The binder covered a patch of strands and adjoining loops on a glucose/sorbosone dehydrogenase domain-containing protein from Hyphomicrobiales. Nonpolar side chains lay there among several charged ones.

Target sequence: MRPLAGILGTAWLAFAAGCGTAEARAIRCLFTEPSAILIWRPAARSLTIEDPVTDYPNVRRETVRPVTARRLARGRIDLVAPDGRVLLQLTRDGRGSDGMSDRRYPYSAGNPREQNRDGGCFPVS

Starting binder sequence: DDDEDEEDEDEEPLDQQAYQQLMQEFQQFMQQQLQQNPGGPSPAQNRAFDQFMQRFRDGFSGRHYDVLWVVLRQKYRQALRRARQQ

Modelled complex:
Amino acid sequence: MRPLAGILGTAWLAFAAGCGTAEARAIRCLFTEPSAILIWRPAARSLTIEDPVTDYPNVRRETVRPVTARRLARGRIDLVAPDGRVLLQLTRDGRGSDGMSDRRYPYSAGNPREQNRDGGCFPVS
Amino acid sequence: DDDEDEEDEDEEPLDQQAYQQLMQEFQQFMQQQLQQNPGGPSPAQNRAFDQFMQRFRDGFSGRHYDVLWVVLRQKYRQALRRARQQ
């Protein structure tokens, strides 16, 4: 009894790609001390890392692609580089801060390479 | 060929007039904060910086605004720390 031959032709064409695009908005993360701006583009599977300070007004940029979004419990997402390092940690908890003010961001964020846990992220167009 | 991801889709040029106005007003803002509380940065001074920057939000695209926010925050914090140490 092999029941699968007629059904699967339509369903899988529908969308391996679809679930990524619902989260296609870029998410921009601001860090201070040390300063960095990280931009995650889920649809492109990329993370752009900006250093806005060292050569200001030239903003140095590096894009890592692909990044793997490792989803964990309670809205935690780790963005993992091809070499296995975690480049950005986001938590969808509404508790993001810049570490120095009462302002809150939709995501709290960590930048493990700089040992900075006081970032905040928000979606951008 | 992998440098296409280096560019952002909203790569607008920086508005030089808005930038010069921001920098002029930032210098005045920073001097006011240093006169009021040289021992910062306090939570109130961080909030004042955020309110100051919000007045300029519409003068810049989101990318330029976020860059300027990070840069000016670092300058602000460094100036307040330097004044605290005398």
């Amino acid at each position: 009894m092999r029941p699968l031959a007629g059904i699967l032709g339509t369903a899988w064409l529908a969308f391996a790609a679809g679930c990524g695009t619902a989260e296609a908005r870029a998410i921009r993360c601001l860090f201070t001390e040390p300063s960095a701006i990280l931009i995650w583009r889920p649809a492109a599977r990329s993370l752009t890392i900006e250093d806005p300070v060292t050569d200001y007004p030239n903003v140095r940029r590096e894009t890592v692609r692909p990044v793997t979004a490792r989803r964990l419990a309670r809205g935690r997402i780790d963005l993992v580089a091809p070499d296995g390092r975690v480049l950005l940690q986001l938590t969808r908890d509404g508790r993001g801060s810049d570490g120095m003010s009462d302002r809150r961001y939709p995501y709290s964020a960590g930048n493990p390479r700089e040992q900075n846990r006081d970032g905040g992220c928000f979606p951008v167009s | 060929d992998d440098d296409e991801d280096e560019e952002d889709e909203d790569e607008e040029p920086l508005d030089q007039q808005a930038y010069q106005q921001l920098m002029q007003e930032f210098q005045q803002f920073m001097q006011q904060q240093l006169q009021q509380n040289p021992g910062g940065p306090s939570p109130a001074q961080n909030r004042a910086f955020d309110q100051f920057m919000q007045r300029f939000r519409d003068g810049f695209s989101g990318r330029h605004y976020d860059v300027l926010w990070v840069v000016l925050r670092q300058k602000y914090r460094q100036a307040l720390r330097r004044a605290r140490q005398q």

The 86-residue minibinder met this surface mainly through its third helix. All structures and outcomes here came from computation, with nothing measured experimentally. Each design was built on the incumbent, the best design up to that point, and compared with it.

## Design 1: R47K

Arg47, in the binder's second helix, only grazed target Asp102. R47K came out neutral for predicted binding, and the incumbent stayed. Lysine kept the charge but found no lasting partner, suggesting that this contact mattered little.

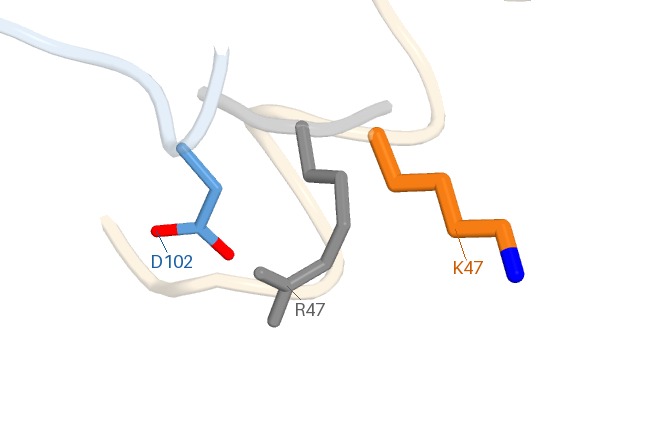
R47K near target Asp102, with the old side chain gray, the new one orange and target residues blue. Only one of the repeated predictions is pictured each time, with dashes for its possible hydrogen bonds; only those that persist from model to model count as bonds in the text.

## Design 2: Q54L and R63Y

Binder Gln54, in helix 2, brushed target Arg103. Binder Arg63, in helix 3, formed a salt bridge with target Glu50 but sat near the like charge of target Arg61. Together, Q54L and R63Y greatly tightened predicted binding and became the incumbent.

Leu54 made no stable contact. Tyr63 packed against target Arg28 and Glu50 and hydrogen-bonded to Glu50 and Arg61. A neutral ring with a hydroxyl plausibly suited these mixed charges, engaging both signs without repulsion.

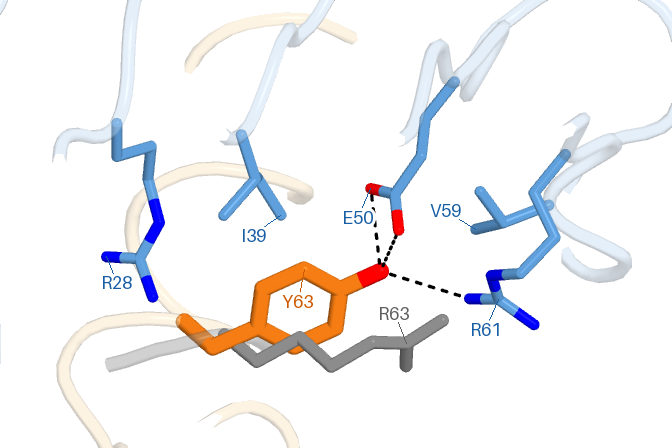
R63Y with target Arg28, Glu50 and Arg61.

## Design 3: R73Y

Arg73, in the binder's third helix, lay against target Met100. R73Y strengthened the modelled interaction and was carried forward. Tyr73 touched target Thr32 as well as Met100, and binder Phe49 and Trp69 also settled against Met100. The gain probably came from surrounding the methionine with aromatic rings, which pack well on sulfur.

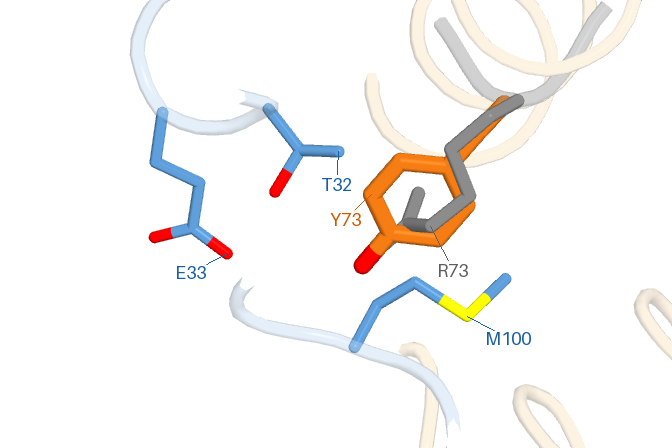
R73Y with target Thr32, Glu33 and Met100.

## Design 4: V70I, L72F and Q74Y

In binder helix 3, Val70 touched target Ser35, Ile37 and Pro52, Leu72 had no regular partner, and Gln74 touched target Val53. The combination of V70I, L72F and Q74Y was a predicted winner and became the incumbent.

Ile70 kept Ile37 and Pro52, Phe72 stayed off the target, and Tyr74 rested on Val53. Binder Arg81 gained a salt bridge with target Glu33. Fuller nonpolar packing may have helped, but no single edit could be credited.

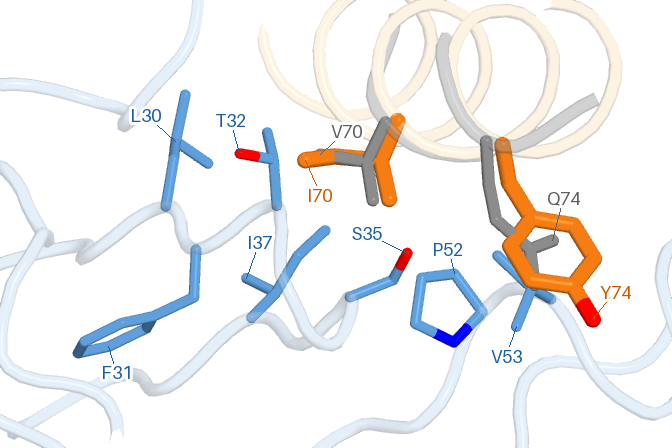
V70I and Q74Y with target Ser35, Ile37, Pro52 and Val53.

## Design 5: D66N and V71K

In helix 3, binder Asp66 lay against target Leu30 and Arg28, forming a salt bridge with the latter. Binder Val71 rested on target Pro52 and Tyr56. Introduced together, D66N and V71K sharply loosened predicted binding and were dropped. The binder could not be placed reliably, so either the removed charge or lysine's arrival on a nonpolar patch might have been responsible.

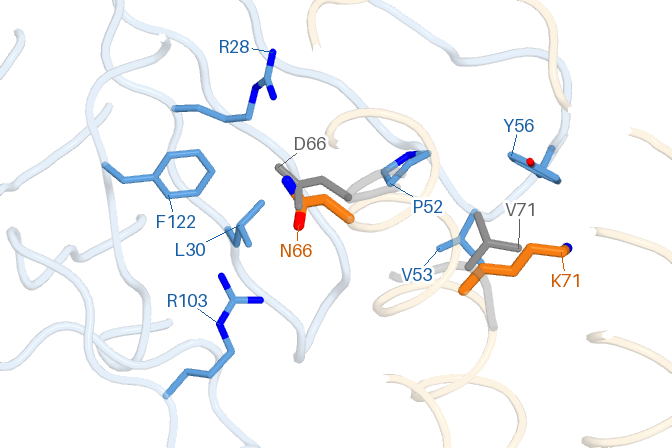
D66N and V71K with target Arg28, Leu30, Pro52 and Tyr56.

## Design 6: E9N

Glu9, in the binder's acidic N-terminal tail, had no consistent target contact. E9N left the computed interaction essentially alone and was not kept. Asparagine found no partner either, so this charge appeared dispensable.

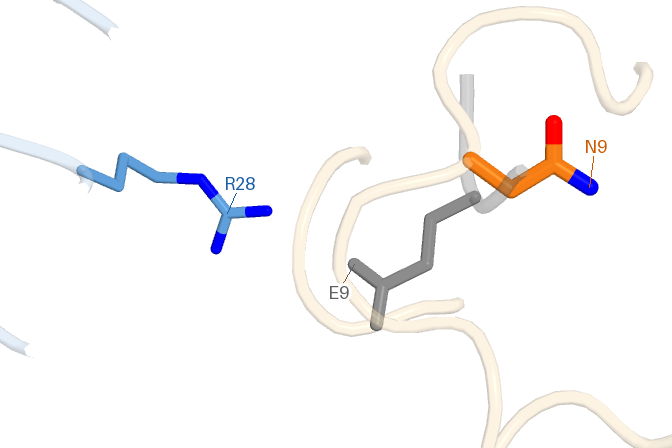
E9N with target Arg28.

## Design 7: F49I

Phe49, in binder helix 2, packed against target Met100. F49I was a heavy loser for predicted binding and was discarded.

Ile49 still reached Met100, and binder Trp69 picked up target Ser101. However, binder Asn46, Asp50 and Val67 lost their respective contacts with target Met100, Arg103 and Tyr56. The flat ring probably supported the surrounding packing in a way that a shorter, branched side chain could not.

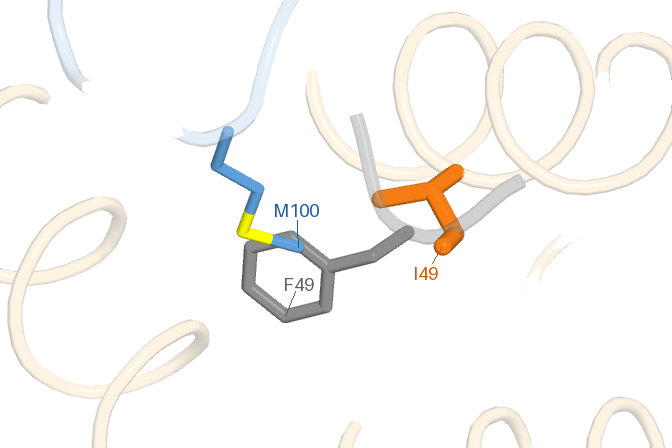
F49I with target Met100.

## Design 8: Y19I, Y63M and I70M

Binder Tyr19, in helix 1, touched target Tyr56. Binder Tyr63 engaged target Arg28, Glu50 and Arg61, while binder Ile70 covered target Ile37 and Pro52. Built into the incumbent, Y19I, Y63M and I70M loosened predicted binding severely and were rejected. No trustworthy arrangement emerged. Losing the hydrogen-bonding hydroxyl at 63 was one plausible cause, but three contact sites had changed at once.

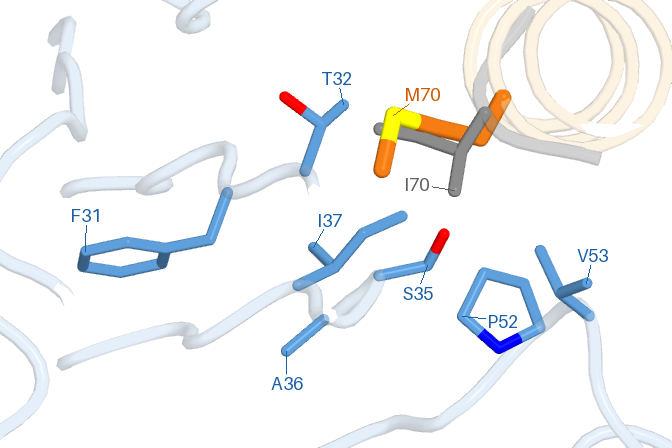
I70M with target Ser35, Ile37 and Pro52.

## Design 9: E7F and D66N

Glu7, in the binder's tail, skimmed target Arg41, and binder Asp66 paired with target Arg28. E7F with D66N left the modelled interaction about the same, so the incumbent stood.

Phe7 had no lasting contact, though binder Asp10 now paired with Arg41. Asn66 hydrogen-bonded to Arg28 and still touched target Leu30. A hydrogen bond apparently sufficed here, which cast suspicion on V71K in design 5.

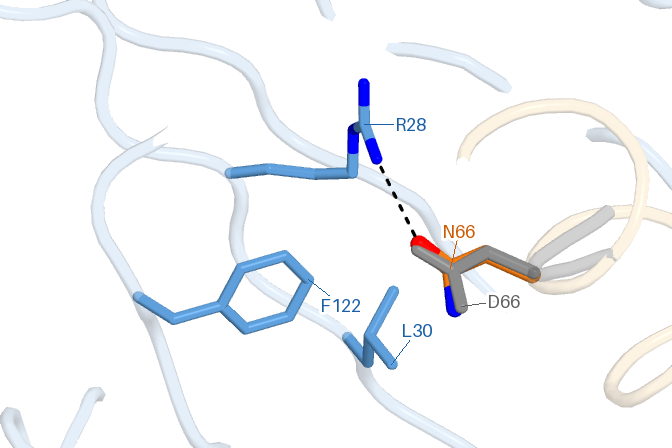
D66N with target Arg28, Leu30 and Phe122.

## Design 10: D10E and V67Q

Asp10, in the binder's tail, had no regular partner, and Val67, in its third helix, touched target Ile37 and Tyr56. D10E with V67Q rated as neutral for predicted binding and was not adopted.

Glu10 remained free. Gln67 kept Ile37, exchanged Tyr56 for target Pro52 and hydrogen-bonded to target Glu50. Binder Leu14 reached Tyr56, while binder Asp66 left target Leu30. These gains and losses seemed to cancel.

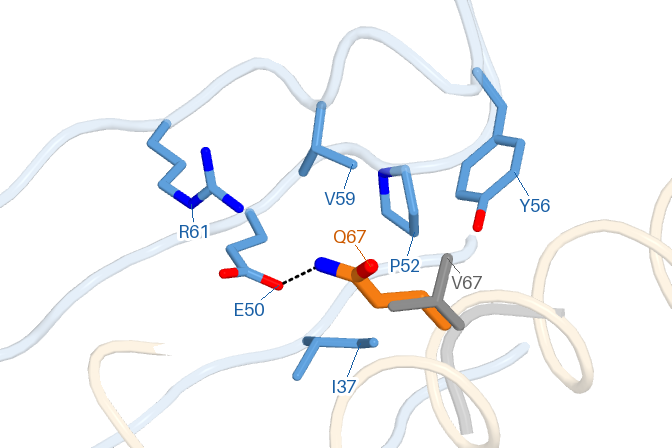
V67Q with target Ile37, Glu50, Pro52 and Tyr56.

## Design 11: E9A, R77D and R81E

Binder Glu9 was unengaged. Late in helix 3, binder Arg77 and Arg81 both formed salt bridges with target Glu33, and Arg77 also hydrogen-bonded to the backbone of target Thr32. Applied together, E9A, R77D and R81E drastically loosened predicted binding and were dropped.

None of the new residues held the target. The binder shifted, with its Asn46 and Phe49 leaving target Met100 and its Met23 meeting target Tyr56 and Pro57. Two acids probably repelled Glu33 where two arginines had attracted it.

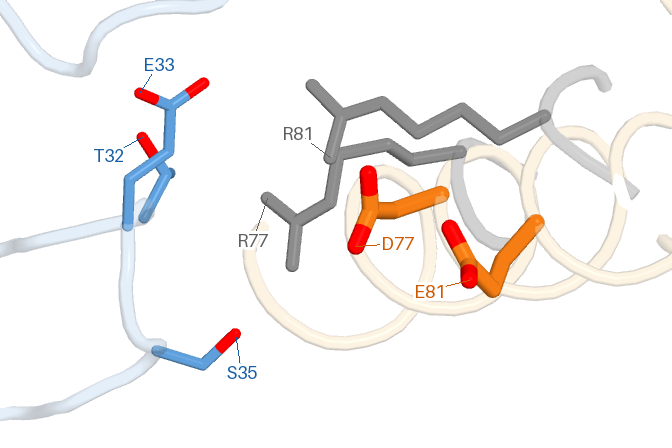
R77D and R81E with target Thr32, Glu33 and Ser35.

## Design 12: E7F and V67Q

Binder Glu7 lightly touched target Arg41, and binder Val67 lay on target Ile37 and Tyr56. E7F with V67Q made little difference to the computed interaction, and the incumbent remained. Phe7 only grazed Arg41, while Gln67 repeated its contacts from design 10. Position 67 seemed to accept a polar group because Glu50 was within reach.

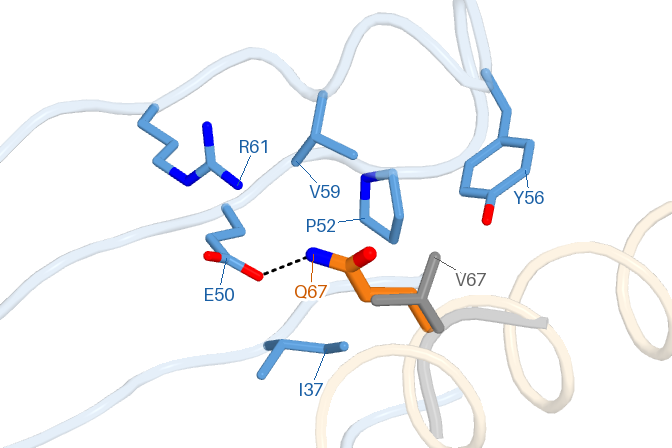
V67Q with target Ile37, Glu50, Pro52 and Tyr56.

## Design 13: Y19F, D50W and W69R

Binder Tyr19 touched target Tyr56, and binder Asp50 paired with target Arg103. Binder Trp69, in helix 3, spanned target Thr32, Asp98, Met100 and Arg103. The set of Y19F, D50W and W69R was a draw for predicted binding and was not kept.

Phe19 retained Tyr56, and Trp50 leaned on target Ser101. Arg69 stayed on Met100, formed a salt bridge with Asp98 and hydrogen-bonded to target Tyr105, but sat near the like charge of Arg103. The new contacts may have offset that repulsion and the lost Asp50 bridge.

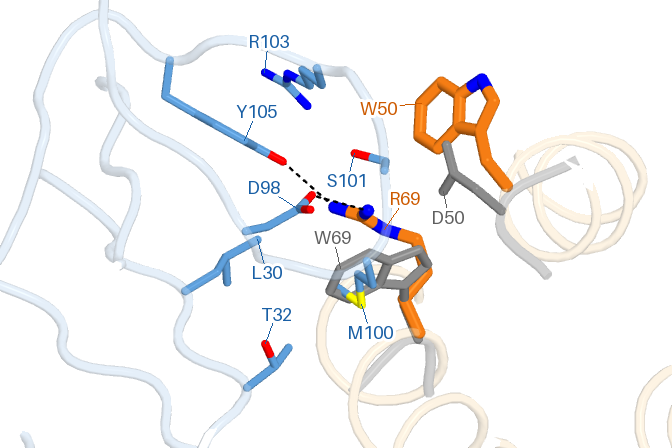
W69R and D50W with target Asp98, Met100, Ser101, Arg103 and Tyr105.

## Design 14: D5N and I70V

Asp5, in the binder's tail, had no stable partner, while binder Ile70 covered target Ile37 and Pro52. Placed in the incumbent, D5N and I70V preserved predicted binding and were set aside. Asn5 stayed free, and Val70 kept both contacts and regained target Ser35. Either branched residue seemed to fit, so V70I probably contributed little to design 4.

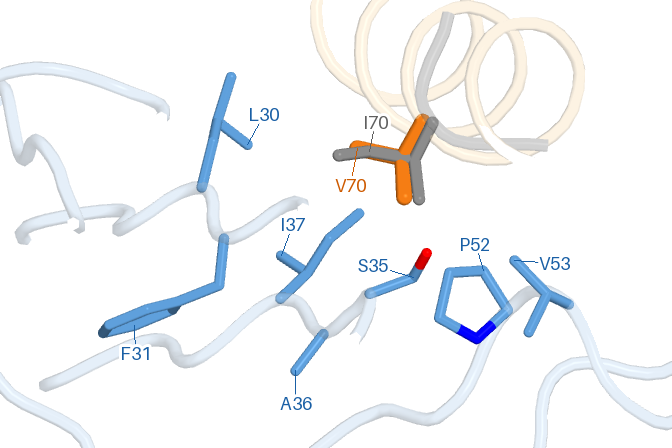
I70V with target Ser35, Ile37 and Pro52.

## Design 15: V67Q and V71K

Binder Val67 and Val71 both touched target Tyr56, with the former also on target Ile37 and the latter on target Pro52. V67Q with V71K greatly weakened the modelled interaction and was rejected.

Gln67 again bonded to target Glu50. Lys71 kept valine's partners and hydrogen-bonded to the backbone of target Val53, while binder Tyr63 lost its packing on target Arg28. Since V67Q had been tolerated, lysine was the likely cause, perhaps through partly burying a charge without a countercharge.

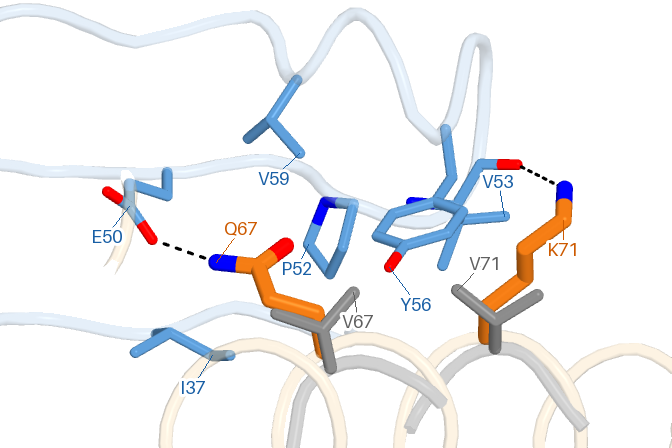
V67Q and V71K with target Glu50, Pro52, Val53 and Tyr56.

## Design 16: S42R and V67Q

Ser42, in a binder loop, had no lasting contact, and binder Val67 touched target Ile37 and Tyr56. S42R with V67Q was a predicted loser, and the incumbent stayed.

Gln67 behaved as in design 10. Arg42 formed a salt bridge with target Glu33, but binder Arg77 lost its bonds to Glu33 and the target Thr32 backbone, and binder Tyr63 slipped off target Arg28. The added arginine probably displaced a better-placed one.

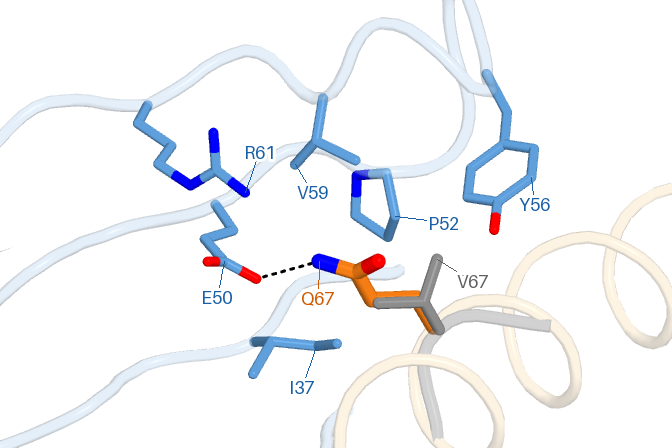
V67Q with target Ile37, Glu50, Pro52 and Tyr56.

## Design 17: L54Q

Leu54, in binder helix 2, made no regular target contact. Reverting it with L54Q preserved predicted binding, and the incumbent stood. Glutamine was equally unengaged, which pointed to R63Y as the source of the gain in design 2.

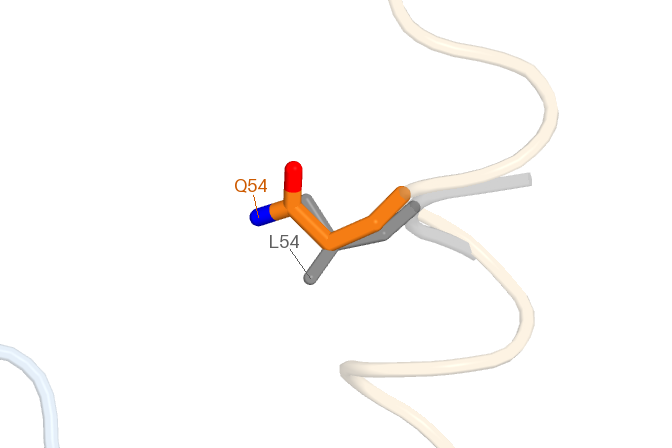
L54Q, with no target residue close enough to draw.

## The best design

Design 4 was the best overall, carrying Q54L, R63Y, V70I, L72F, R73Y and Q74Y. Its interface was modelled with confidence, and its predicted binding far exceeded that of the starting binder.

Final binder sequence: DDDEDEEDEDEEPLDQQAYQQLMQEFQQFMQQQLQQNPGGPSPAQNRAFDQFMLRFRDGFSGYHYDVLWIVFYYKYRQALRRARQQ

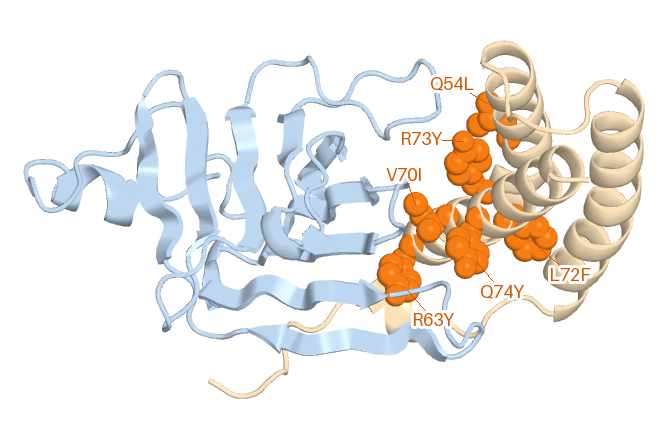
The final complex, with the target pale blue, the binder pale orange and side chains changed from the start as orange spheres.

## What the target wanted

The predictions favored a third helix with nonpolar packing in the middle and polar anchors at its ends. Tyrosine at binder position 63 suited target Arg28, Glu50 and Arg61. Aromatics at binder 49 and 73 suited target Met100. Valine or isoleucine at binder 70, with valine at 71, covered target Ile37, Pro52 and Tyr56, and binder Tyr74 rested on target Val53. Arginines at binder 77 and 81 held target Glu33.

Other binder positions were more forgiving in the combinations tried: 66 took aspartate or asparagine, 67 valine or glutamine, and 69 tryptophan or arginine. The edits at 47, 54 and in the acidic tail appeared to matter little. The predictions argued against isoleucine at binder 49, lysine at 71, acids at 77 and 81, and a competing arginine at 42.